Target: a thermonuclease family protein from Mesorhizobium.

Target sequence: MTIGVLAFATPKVPKAVPKLAEIKDIKGRLTVLTANSFEVDGTSIVLCGVRPSGTTSAEKVAHSVRLSYENAYVKCKPVGGGTPCDGKTVATLGRFIVAQCKIDGALDLATALTESGFLCGTIPVYKSC

Starting binder: SLKSLIERIIKRFKKIIRAVSKGVSKWQRRKFRSLLRYAEEILRRLGEMSEEEREDALIEMRFLLGYLIFRAKYIRRERERERERERERERE

Predicted structure:
Amino acid sequence: MTIGVLAFATPKVPKAVPKLAEIKDIKGRLTVLTANSFEVDGTSIVLCGVRPSGTTSAEKVAHSVRLSYENAYVKCKPVGGGTPCDGKTVATLGRFIVAQCKIDGALDLATALTESGFLCGTIPVYKSC
Amino acid sequence: SLKSLIERIIKRFKKIIRAVSKGVSKWQRRKFRSLLRYAEEILRRLGEMSEEEREDALIEMRFLLGYLIFRAKYIRRERERERERERERERE
């Protein structure tokens, strides 16, 4: 008499894709990758709602952002994790997490970068060029 | 001249940094010093630069000036919010 055979014949279950609400805030010292993308605690981040101007070399803009913000302490909230940038932007761009980040818990990084003239807003909350 | 323009921008950097240096974090002071050092290096090397390099340097100095103006305004606003909170406590 064989009992318990049922538990072991299931097909391989695909890994669930994590929901946006399950992606935790990303905190740490920021490393500048480009003018609008960073590494924070091993996670690659791209800022939601902003773009380079296109009138200045991307490398020169990134160098200036690095001079200004390298190693700032940030907390980044992914799109859909309570910070729905424009309601239309997807939560990932390749291996990058699309997020909004705050410096020292208070200053929104995209706001700082657009108000300072490094980047251009692509949504109404950020200063356009 | 480009040299005198960059010299004026550097003087403005120093004025802004001096005006807000009290009460900023150690990290922020290091960033200000690093920015000023970088700007002074641009000025020192200006005679060695091609015309294209000089234009790029001016663009970058504009970015850094924009950064300093924004950070100074932000720091001043945070100081004023702290003073307002203290005044509200004192009215009780």

Every structure and outcome here is a computed prediction, not an experimental measurement.

## Step 1

Problem: In the starting binder, Glu60 hydrogen-bonds to target His63 and Ser64, Leu64 meets target Ser64 and Leu67, Tyr67 contacts target Ser68, Tyr69 and Phe118, and Tyr74 touches target Leu107. Predict the direction in which Glu60→Pro + Leu64→Glu + Tyr67→Trp + Tyr74→Leu shifts affinity.

Solution: Downward; affinity likely drops sharply, and no reliable complex emerges. Proline may disrupt the third helix, and Glu64 may bury a charge, but neither is tested alone. The starting binder remains the running best.

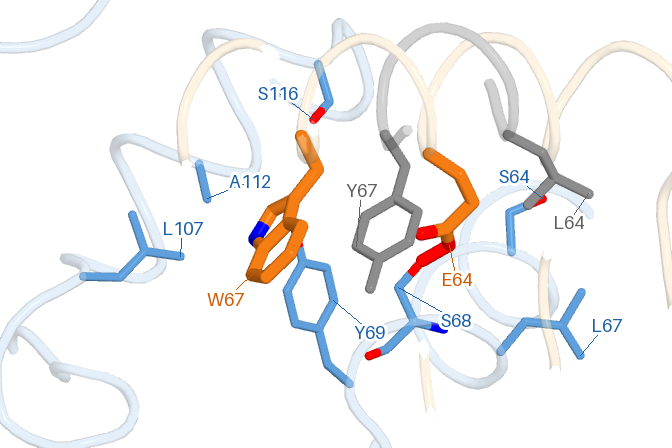
Tyr67→Trp and Leu64→Glu near target Ser64, Leu67 and Tyr69, with old side chains gray, new ones orange and target residues blue. Throughout, dashed lines are the polar contacts of just the one model drawn; the description keeps to bonds found in a majority of the models.

## Step 2

Problem: Binder Lys31 hydrogen-bonds to the backbone of target Arg66 and Leu67 and rests against Ser68. Is the Lys31→Tyr variant expected to keep, gain or lose binding?

Solution: It is likely to lose a great deal, and its placement becomes uncertain. Lysine's amine probably caps the carbonyls at the end of the target helix, a job a rigid ring does poorly.

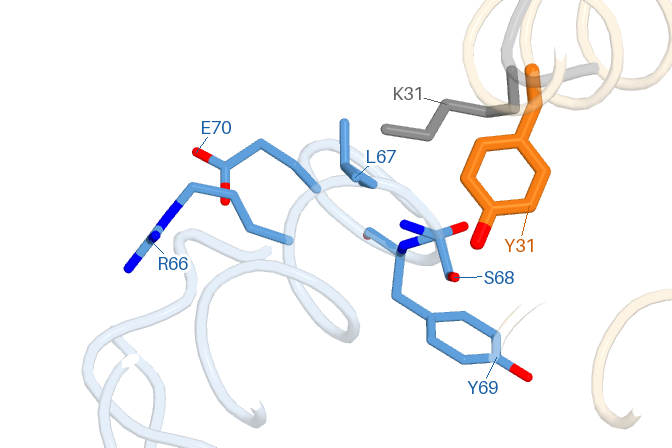
Lys31→Tyr overlaid on the earlier pose, near target Arg66, Leu67 and Ser68.

## Step 3

Problem: Binder Leu35 touches target Leu67, Tyr38 meets target His63 and Leu67, Glu60 bonds to target His63 and Ser64, and Gly66 grazes target Ser116. Is the Leu35→Tyr + Tyr38→Phe + Glu60→Leu + Gly66→Tyr variant predicted to bind more weakly than the running best, or more strongly?

Solution: Much more weakly, most likely, with no dependable binding mode. Leu60 cannot make side-chain hydrogen bonds, and two added rings may crowd the interface, though the causes cannot be separated.

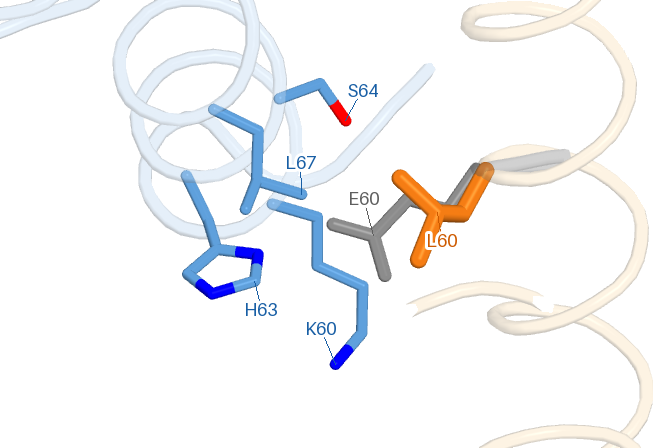
Glu60→Leu overlaid on the earlier pose, near target His63 and Ser64.

## Step 4

Problem: Binder Tyr67 lies against target Ser68, Tyr69 and Phe118 and hydrogen-bonds to the Ser68 backbone. How does Tyr67→Val alter recognition of the target?

Solution: Predicted recognition is essentially unchanged, so tyrosine stays. Valine still touches target Ser68 and Phe118, while the hydrogen bond, the Tyr69 contact and binder Leu64's contact with target Leu67 disappear. Modest nonpolar packing apparently suffices here.

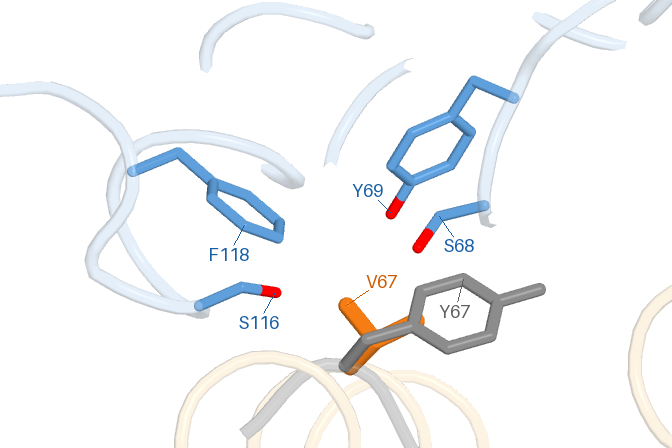
Tyr67→Val beside target Ser68, Tyr69 and Phe118.

## Step 5

Problem: Binder Ile59 brushes target Thr56, Tyr67 meets target Ser68, Tyr69 and Phe118, Phe70 covers target Leu107, Ala112, Glu115 and Ser116, and Tyr74 touches target Leu107. How would you describe the impact of Ile59→Val + Tyr67→Trp + Phe70→His + Tyr74→Lys on binding?

Solution: Strongly negative, most likely; the complex cannot be modelled reliably. Polar groups may suit the patch around target Leu107 poorly, or tryptophan may be too large.

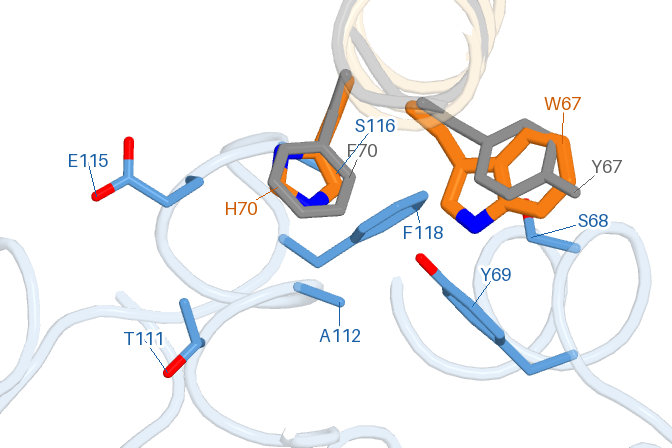
Tyr67→Trp and Phe70→His overlaid on the earlier pose, near target Tyr69, Ala112 and Phe118.

## Step 6

Problem: Binder Phe70 sits on target Leu107, Ala112, Glu115 and Ser116. What happens to binding with Phe70→Tyr?

Solution: Binding probably deteriorates, and the pose becomes doubtful. The only addition is a hydroxyl, which may be costly to accommodate against this partly nonpolar patch.

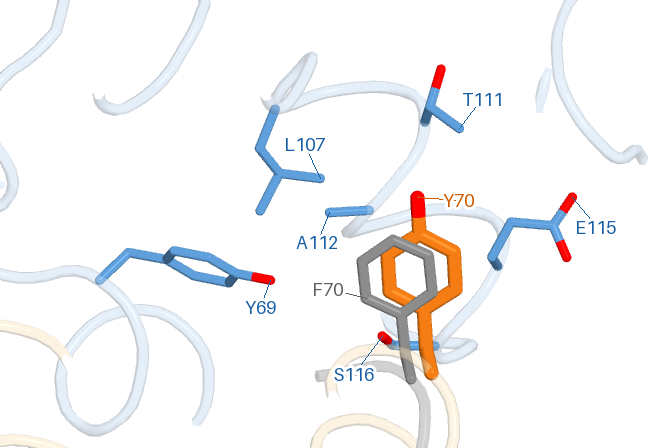
Phe70→Tyr near target Leu107, Ala112 and Glu115.

## Step 7

Problem: Binder Glu60 hydrogen-bonds to target His63 and Ser64. Predict which way Glu60→Gln shifts affinity.

Solution: Upward; affinity likely rises, and this becomes the running best. Gln60 keeps the bond to target Ser64, leans on His63 and adds a bond to the Lys60 backbone. Binder Tyr38 now hydrogen-bonds to target His63. An amide can donate as well as accept hydrogen bonds and is easier to bury than a carboxylate, which may explain the gain.

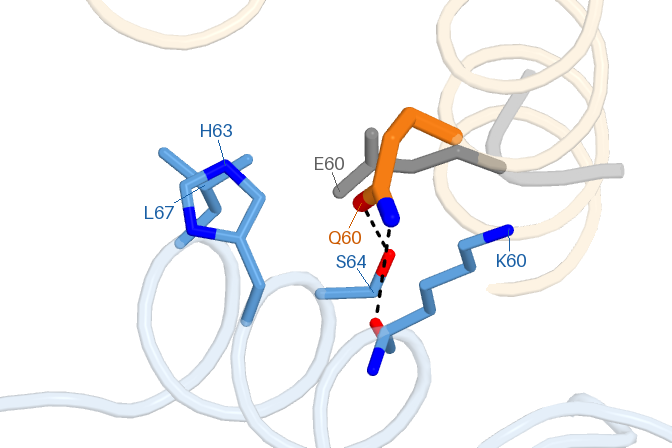
Glu60→Gln beside target Lys60, His63 and Ser64.

## Step 8

Problem: Binder Ala57, in the third helix, has no consistent target contact. Is the Ala57→Thr variant expected to keep, gain or lose binding?

Solution: It is likely to gain substantially, and becomes the running best. Thr57 has no consistent contact either. Binder Gln60 takes over from Tyr38 in hydrogen-bonding to target His63, but stops packing against it and loses its bond to the target Lys60 backbone. These shifts do not explain so large a gain.

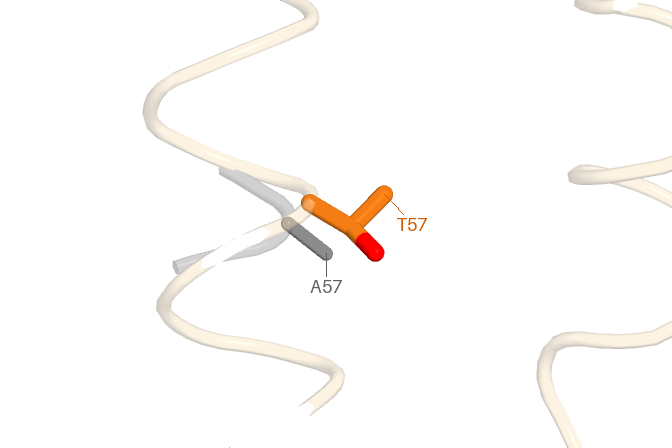
Ala57→Thr, with no target residue close enough to draw.

## Step 9

Problem: Binder Leu35, in the second helix, rests on target Leu67. Is the predicted binding of the Leu35→Trp variant weaker than that of the running best, or stronger?

Solution: Far weaker, most likely. Yet Trp35 touches both target Leu67 and Ser68, and binder Asp56 gains packing against target Lys60. Extra contact need not mean a better fit; the large ring may strain a space suited to smaller side chains.

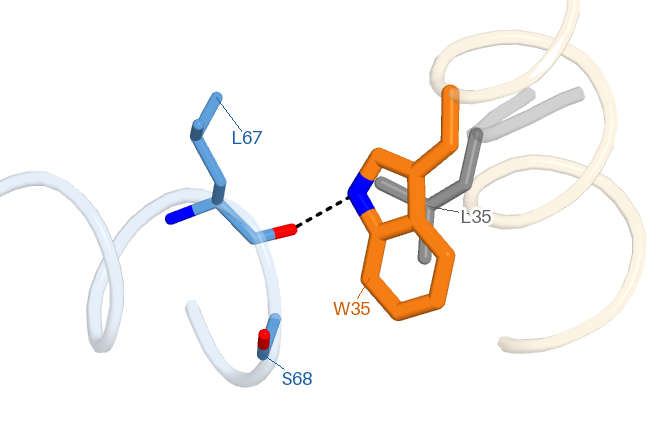
Leu35→Trp beside target Leu67 and Ser68.

## Step 10

Problem: Binder Ser34 has no lasting contact, Leu35 touches target Leu67, Asp56 forms a salt bridge with target Lys60, and Phe63 spans target Thr56, Val61, Ser64, Gly117 and Phe118. How does Ser34→Ala + Leu35→Val + Asp56→Glu + Phe63→Leu alter recognition?

Solution: Predicted recognition improves, and all four mutations enter the running best. Ala34 and Val35 only skim target Leu67, and Leu63 keeps just target Gly117 and Phe118. Glu56 packs against target Lys60 and hydrogen-bonds through its own backbone to target Thr56.

Binder Lys31 also reaches target Tyr69, Ile59 reaches target Thr55, and Gln60 regains its bond to the target Lys60 backbone. Smaller side chains may let the helices settle closer, but no single mutation can take the credit.

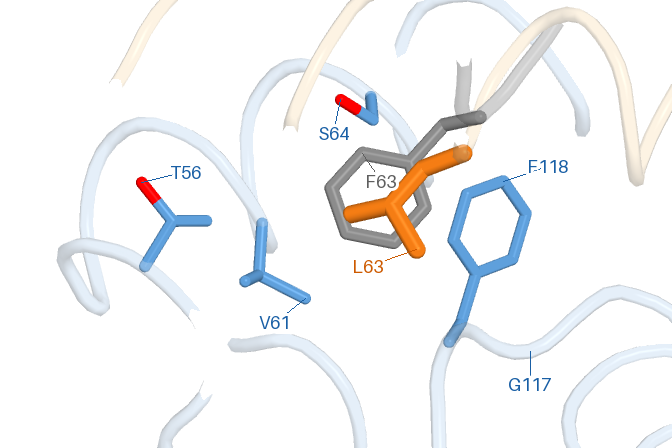
Phe63→Leu among target Thr56, Val61, Gly117 and Phe118.

## Step 11

Problem: Binder Thr57 now just brushes target Lys60. What impact does Thr57→Ile have on binding?

Solution: Negligible, most likely, so threonine stays. Ile57 packs against target Lys60, and binder Glu56 gains a salt bridge to that lysine. Both residues tried here in place of alanine branch near the backbone, so shape may matter more than the hydroxyl.

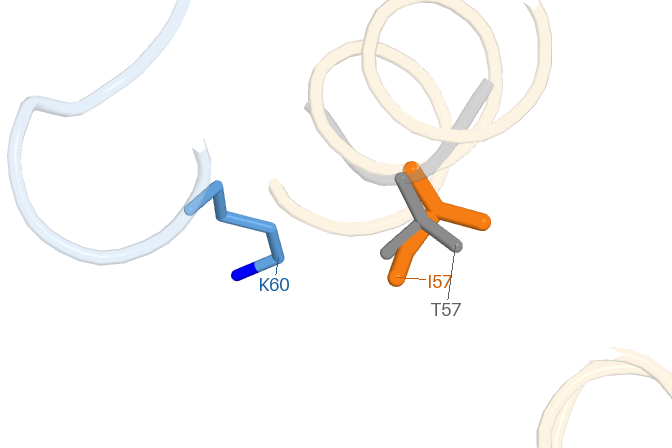
Thr57→Ile beside target Lys60.

## Step 12

Problem: Binder Glu56 and Ile59 contact the target's Thr55, Thr56 and Lys60 region, Gln60 bonds to target Lys60, His63 and Ser64, and Phe70 covers target Leu107, Ala112 and Glu115. What happens to binding with Glu56→Ser + Ile59→Val + Gln60→His + Phe70→Tyr?

Solution: Binding probably deteriorates. Ser56 and Val59 hardly reach the target, His60 lacks the hydrogen bonds to target His63 and Ser64, and binder Leu63 leaves target Gly117. Tyr70 keeps phenylalanine's partners. The thinner contacts may be responsible, although Phe70→Tyr alone was already unfavorable.

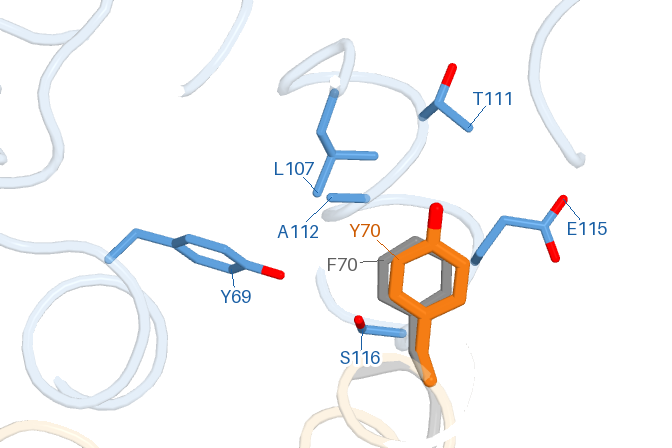
Phe70→Tyr beside target Leu107, Ala112 and Glu115.

## Step 13

Problem: Binder Lys31 now bonds to the backbone of target Arg66, Leu67 and Glu70 and lies along Leu67, Ser68 and Tyr69. Predict how Lys31→Tyr shifts affinity in this setting.

Solution: Downward; affinity likely falls steeply, again without a trustworthy pose. One hydroxyl presumably cannot replace an amine serving three backbone partners.

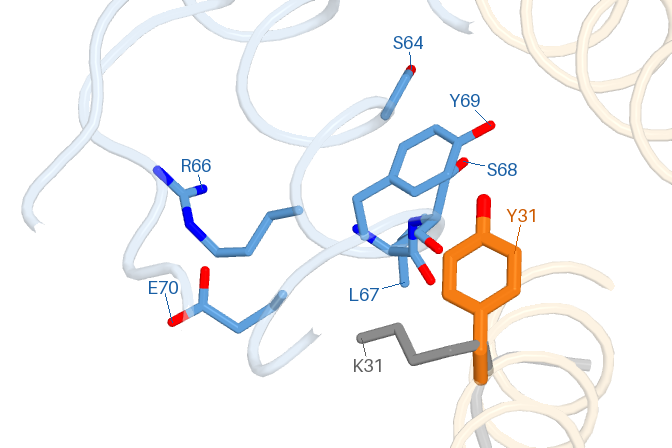
Lys31→Tyr overlaid on the earlier pose, near target Arg66, Leu67 and Glu70.

## Step 14

Problem: Binder Trp27 covers target Tyr69, Asn71 and Ala72 and bonds to the Glu70 backbone, as does Lys31 alongside its Arg66 and Leu67 bonds. Binder Tyr38 meets target His63 and Leu67, and Glu56 meets target Thr56 and Lys60. Is Trp27→Phe + Lys31→Gln + Tyr38→Asp + Glu56→Asp expected to keep, gain or lose binding?

Solution: It is likely to lose heavily, with no credible complex. Asp56 worked in earlier models, so suspicion falls on the second helix, which gives up an indole donor, a positive charge and an aromatic ring together.

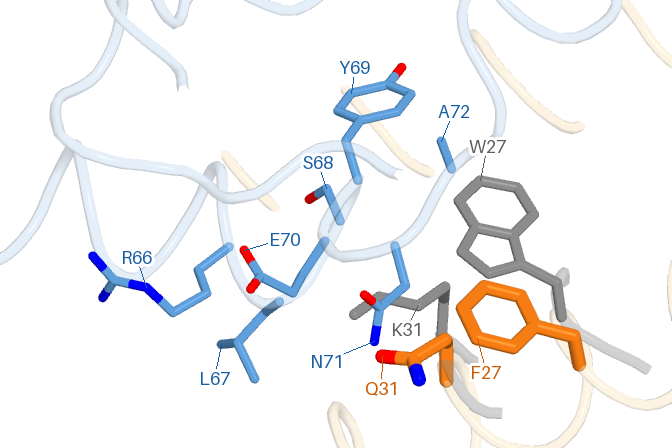
Lys31→Gln and Trp27→Phe overlaid on the earlier pose, near target Arg66, Glu70 and Ala72.

## Step 15

Problem: Binder Glu56 leans on target Lys60, and its backbone bonds to target Thr56. Is the Glu56→Asn variant expected to bind more weakly than the running best, or more strongly?

Solution: Probably neither; they are roughly equal, and glutamate stays. Asn56 preserves both contacts and adds a side-chain hydrogen bond to target Thr56. Negative charge therefore seems optional here.

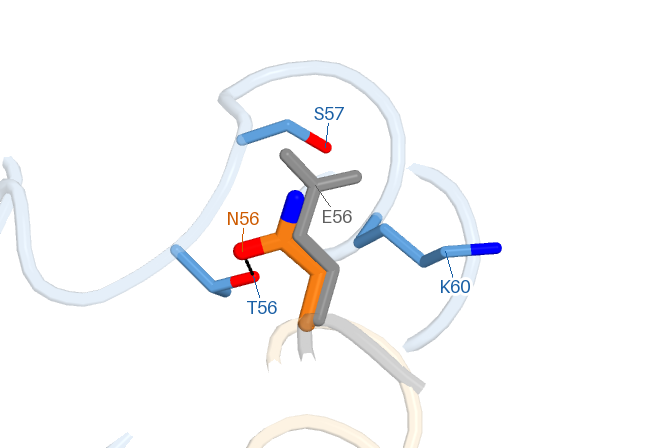
Glu56→Asn beside target Thr56, Ser57 and Lys60.

## Step 16

Problem: Binder Lys31 bonds to the backbone of target Arg66, Leu67 and Glu70. How does Lys31→Trp alter recognition?

Solution: Predicted recognition worsens greatly, leaving the binder's position unresolved. Like tyrosine, tryptophan is bulky and uncharged, and probably cannot satisfy the clustered carbonyls.

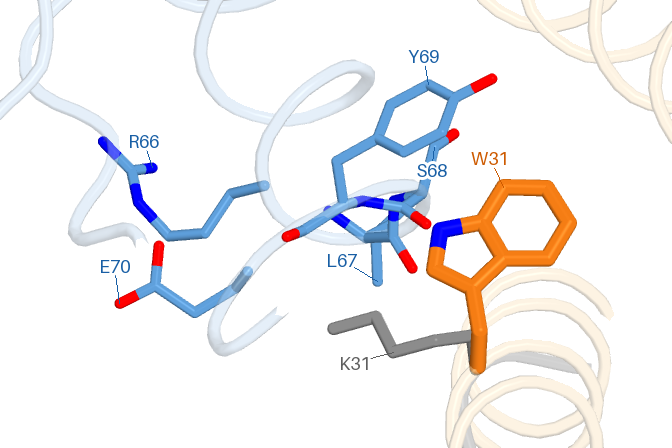
Lys31→Trp overlaid on the earlier pose, near target Arg66, Leu67 and Glu70.

## Step 17

Problem: Binder Glu56 contacts target Thr56 through its backbone and rests against target Lys60. How would you describe the impact of Glu56→Ala on binding?

Solution: Very negative, most likely, and no convincing pose remains. Alanine keeps the backbone, so the side chain evidently matters. Since aspartate, glutamate and asparagine all serve, the position may need a polar group long enough to reach target Lys60.

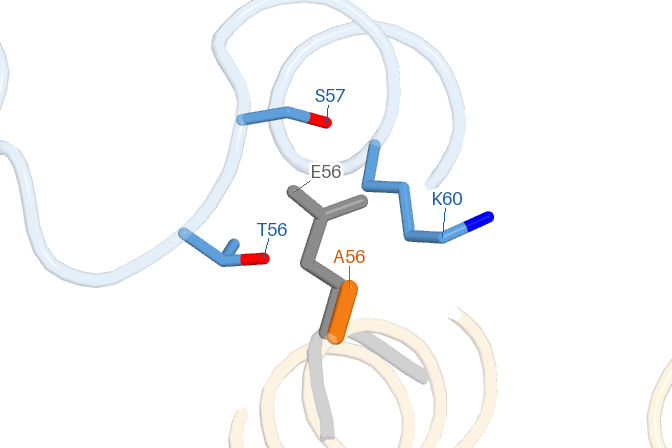
Glu56→Ala overlaid on the earlier pose, near target Thr56 and Lys60.

## Step 18

Problem: Binder Phe13 has no regular target contact, Gly66 grazes target Ser116, Tyr67 meets target Ser68, Tyr69 and Phe118, and Phe70 covers target Leu107, Ala112 and Glu115. What happens to binding with Phe13→Met + Gly66→Asn + Tyr67→Phe + Phe70→Val?

Solution: Binding probably stays level, and the running best stands. Met13 remains outside the interface, Asn66 bonds to the target Ser116 backbone, Phe67 keeps its packing without the hydrogen bond, and Val70 trades target Leu107 for Ser116. Binder Lys73 and Tyr74 gain polar links to target Glu115, and Val35 settles on target Leu67. Gains and losses may cancel.

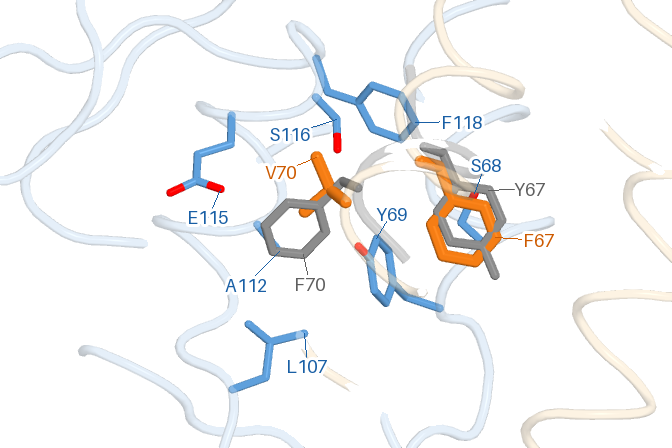
Tyr67→Phe and Phe70→Val near target Tyr69, Ala112 and Phe118.

## What the predictions favor

The overall best is the step 10 design, carrying Ser34→Ala + Leu35→Val + Asp56→Glu + Ala57→Thr + Glu60→Gln + Phe63→Leu. It is predicted to bind far better than the start, with a confidently modelled interface.

Final binder: SLKSLIERIIKRFKKIIRAVSKGVSKWQRRKFRAVLRYAEEILRRLGEMSEEEREETLIQMRLLLGYLIFRAKYIRRERERERERERERERE

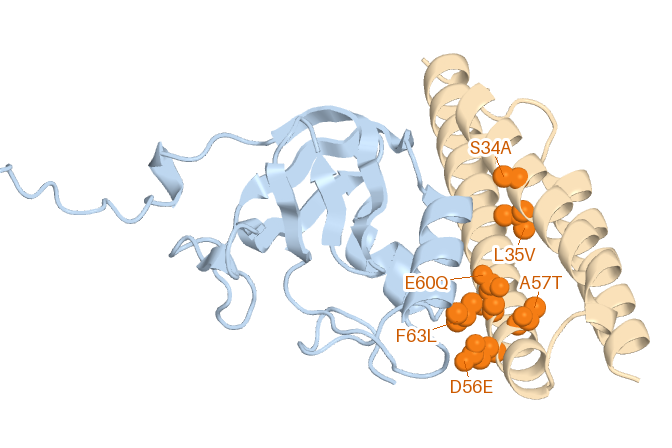
The final complex, with the target pale blue, the binder pale orange and side chains that differ from the start as orange spheres.

On the binder's second helix, the predictions favor Lys31 against the target backbone at Arg66, Leu67 and Glu70, with a modest aliphatic residue at 35. Trp27 and Tyr38 supply aromatic packing on either side, though neither is tested alone.

On the third helix, they favor glutamine at 60 for target Lys60, His63 and Ser64, an acid or amide at 56, and threonine or isoleucine at 57. Binder positions 59, 63, 64, 67, 70 and 74 provide largely nonpolar packing, running from target Thr55 past Phe118 to Leu107. Position 67 tolerates valine, and position 70 prefers phenylalanine to tyrosine.

The predictions argue against aromatic rings at binder position 31, tryptophan at 35, alanine at 56 and an added hydroxyl at 70.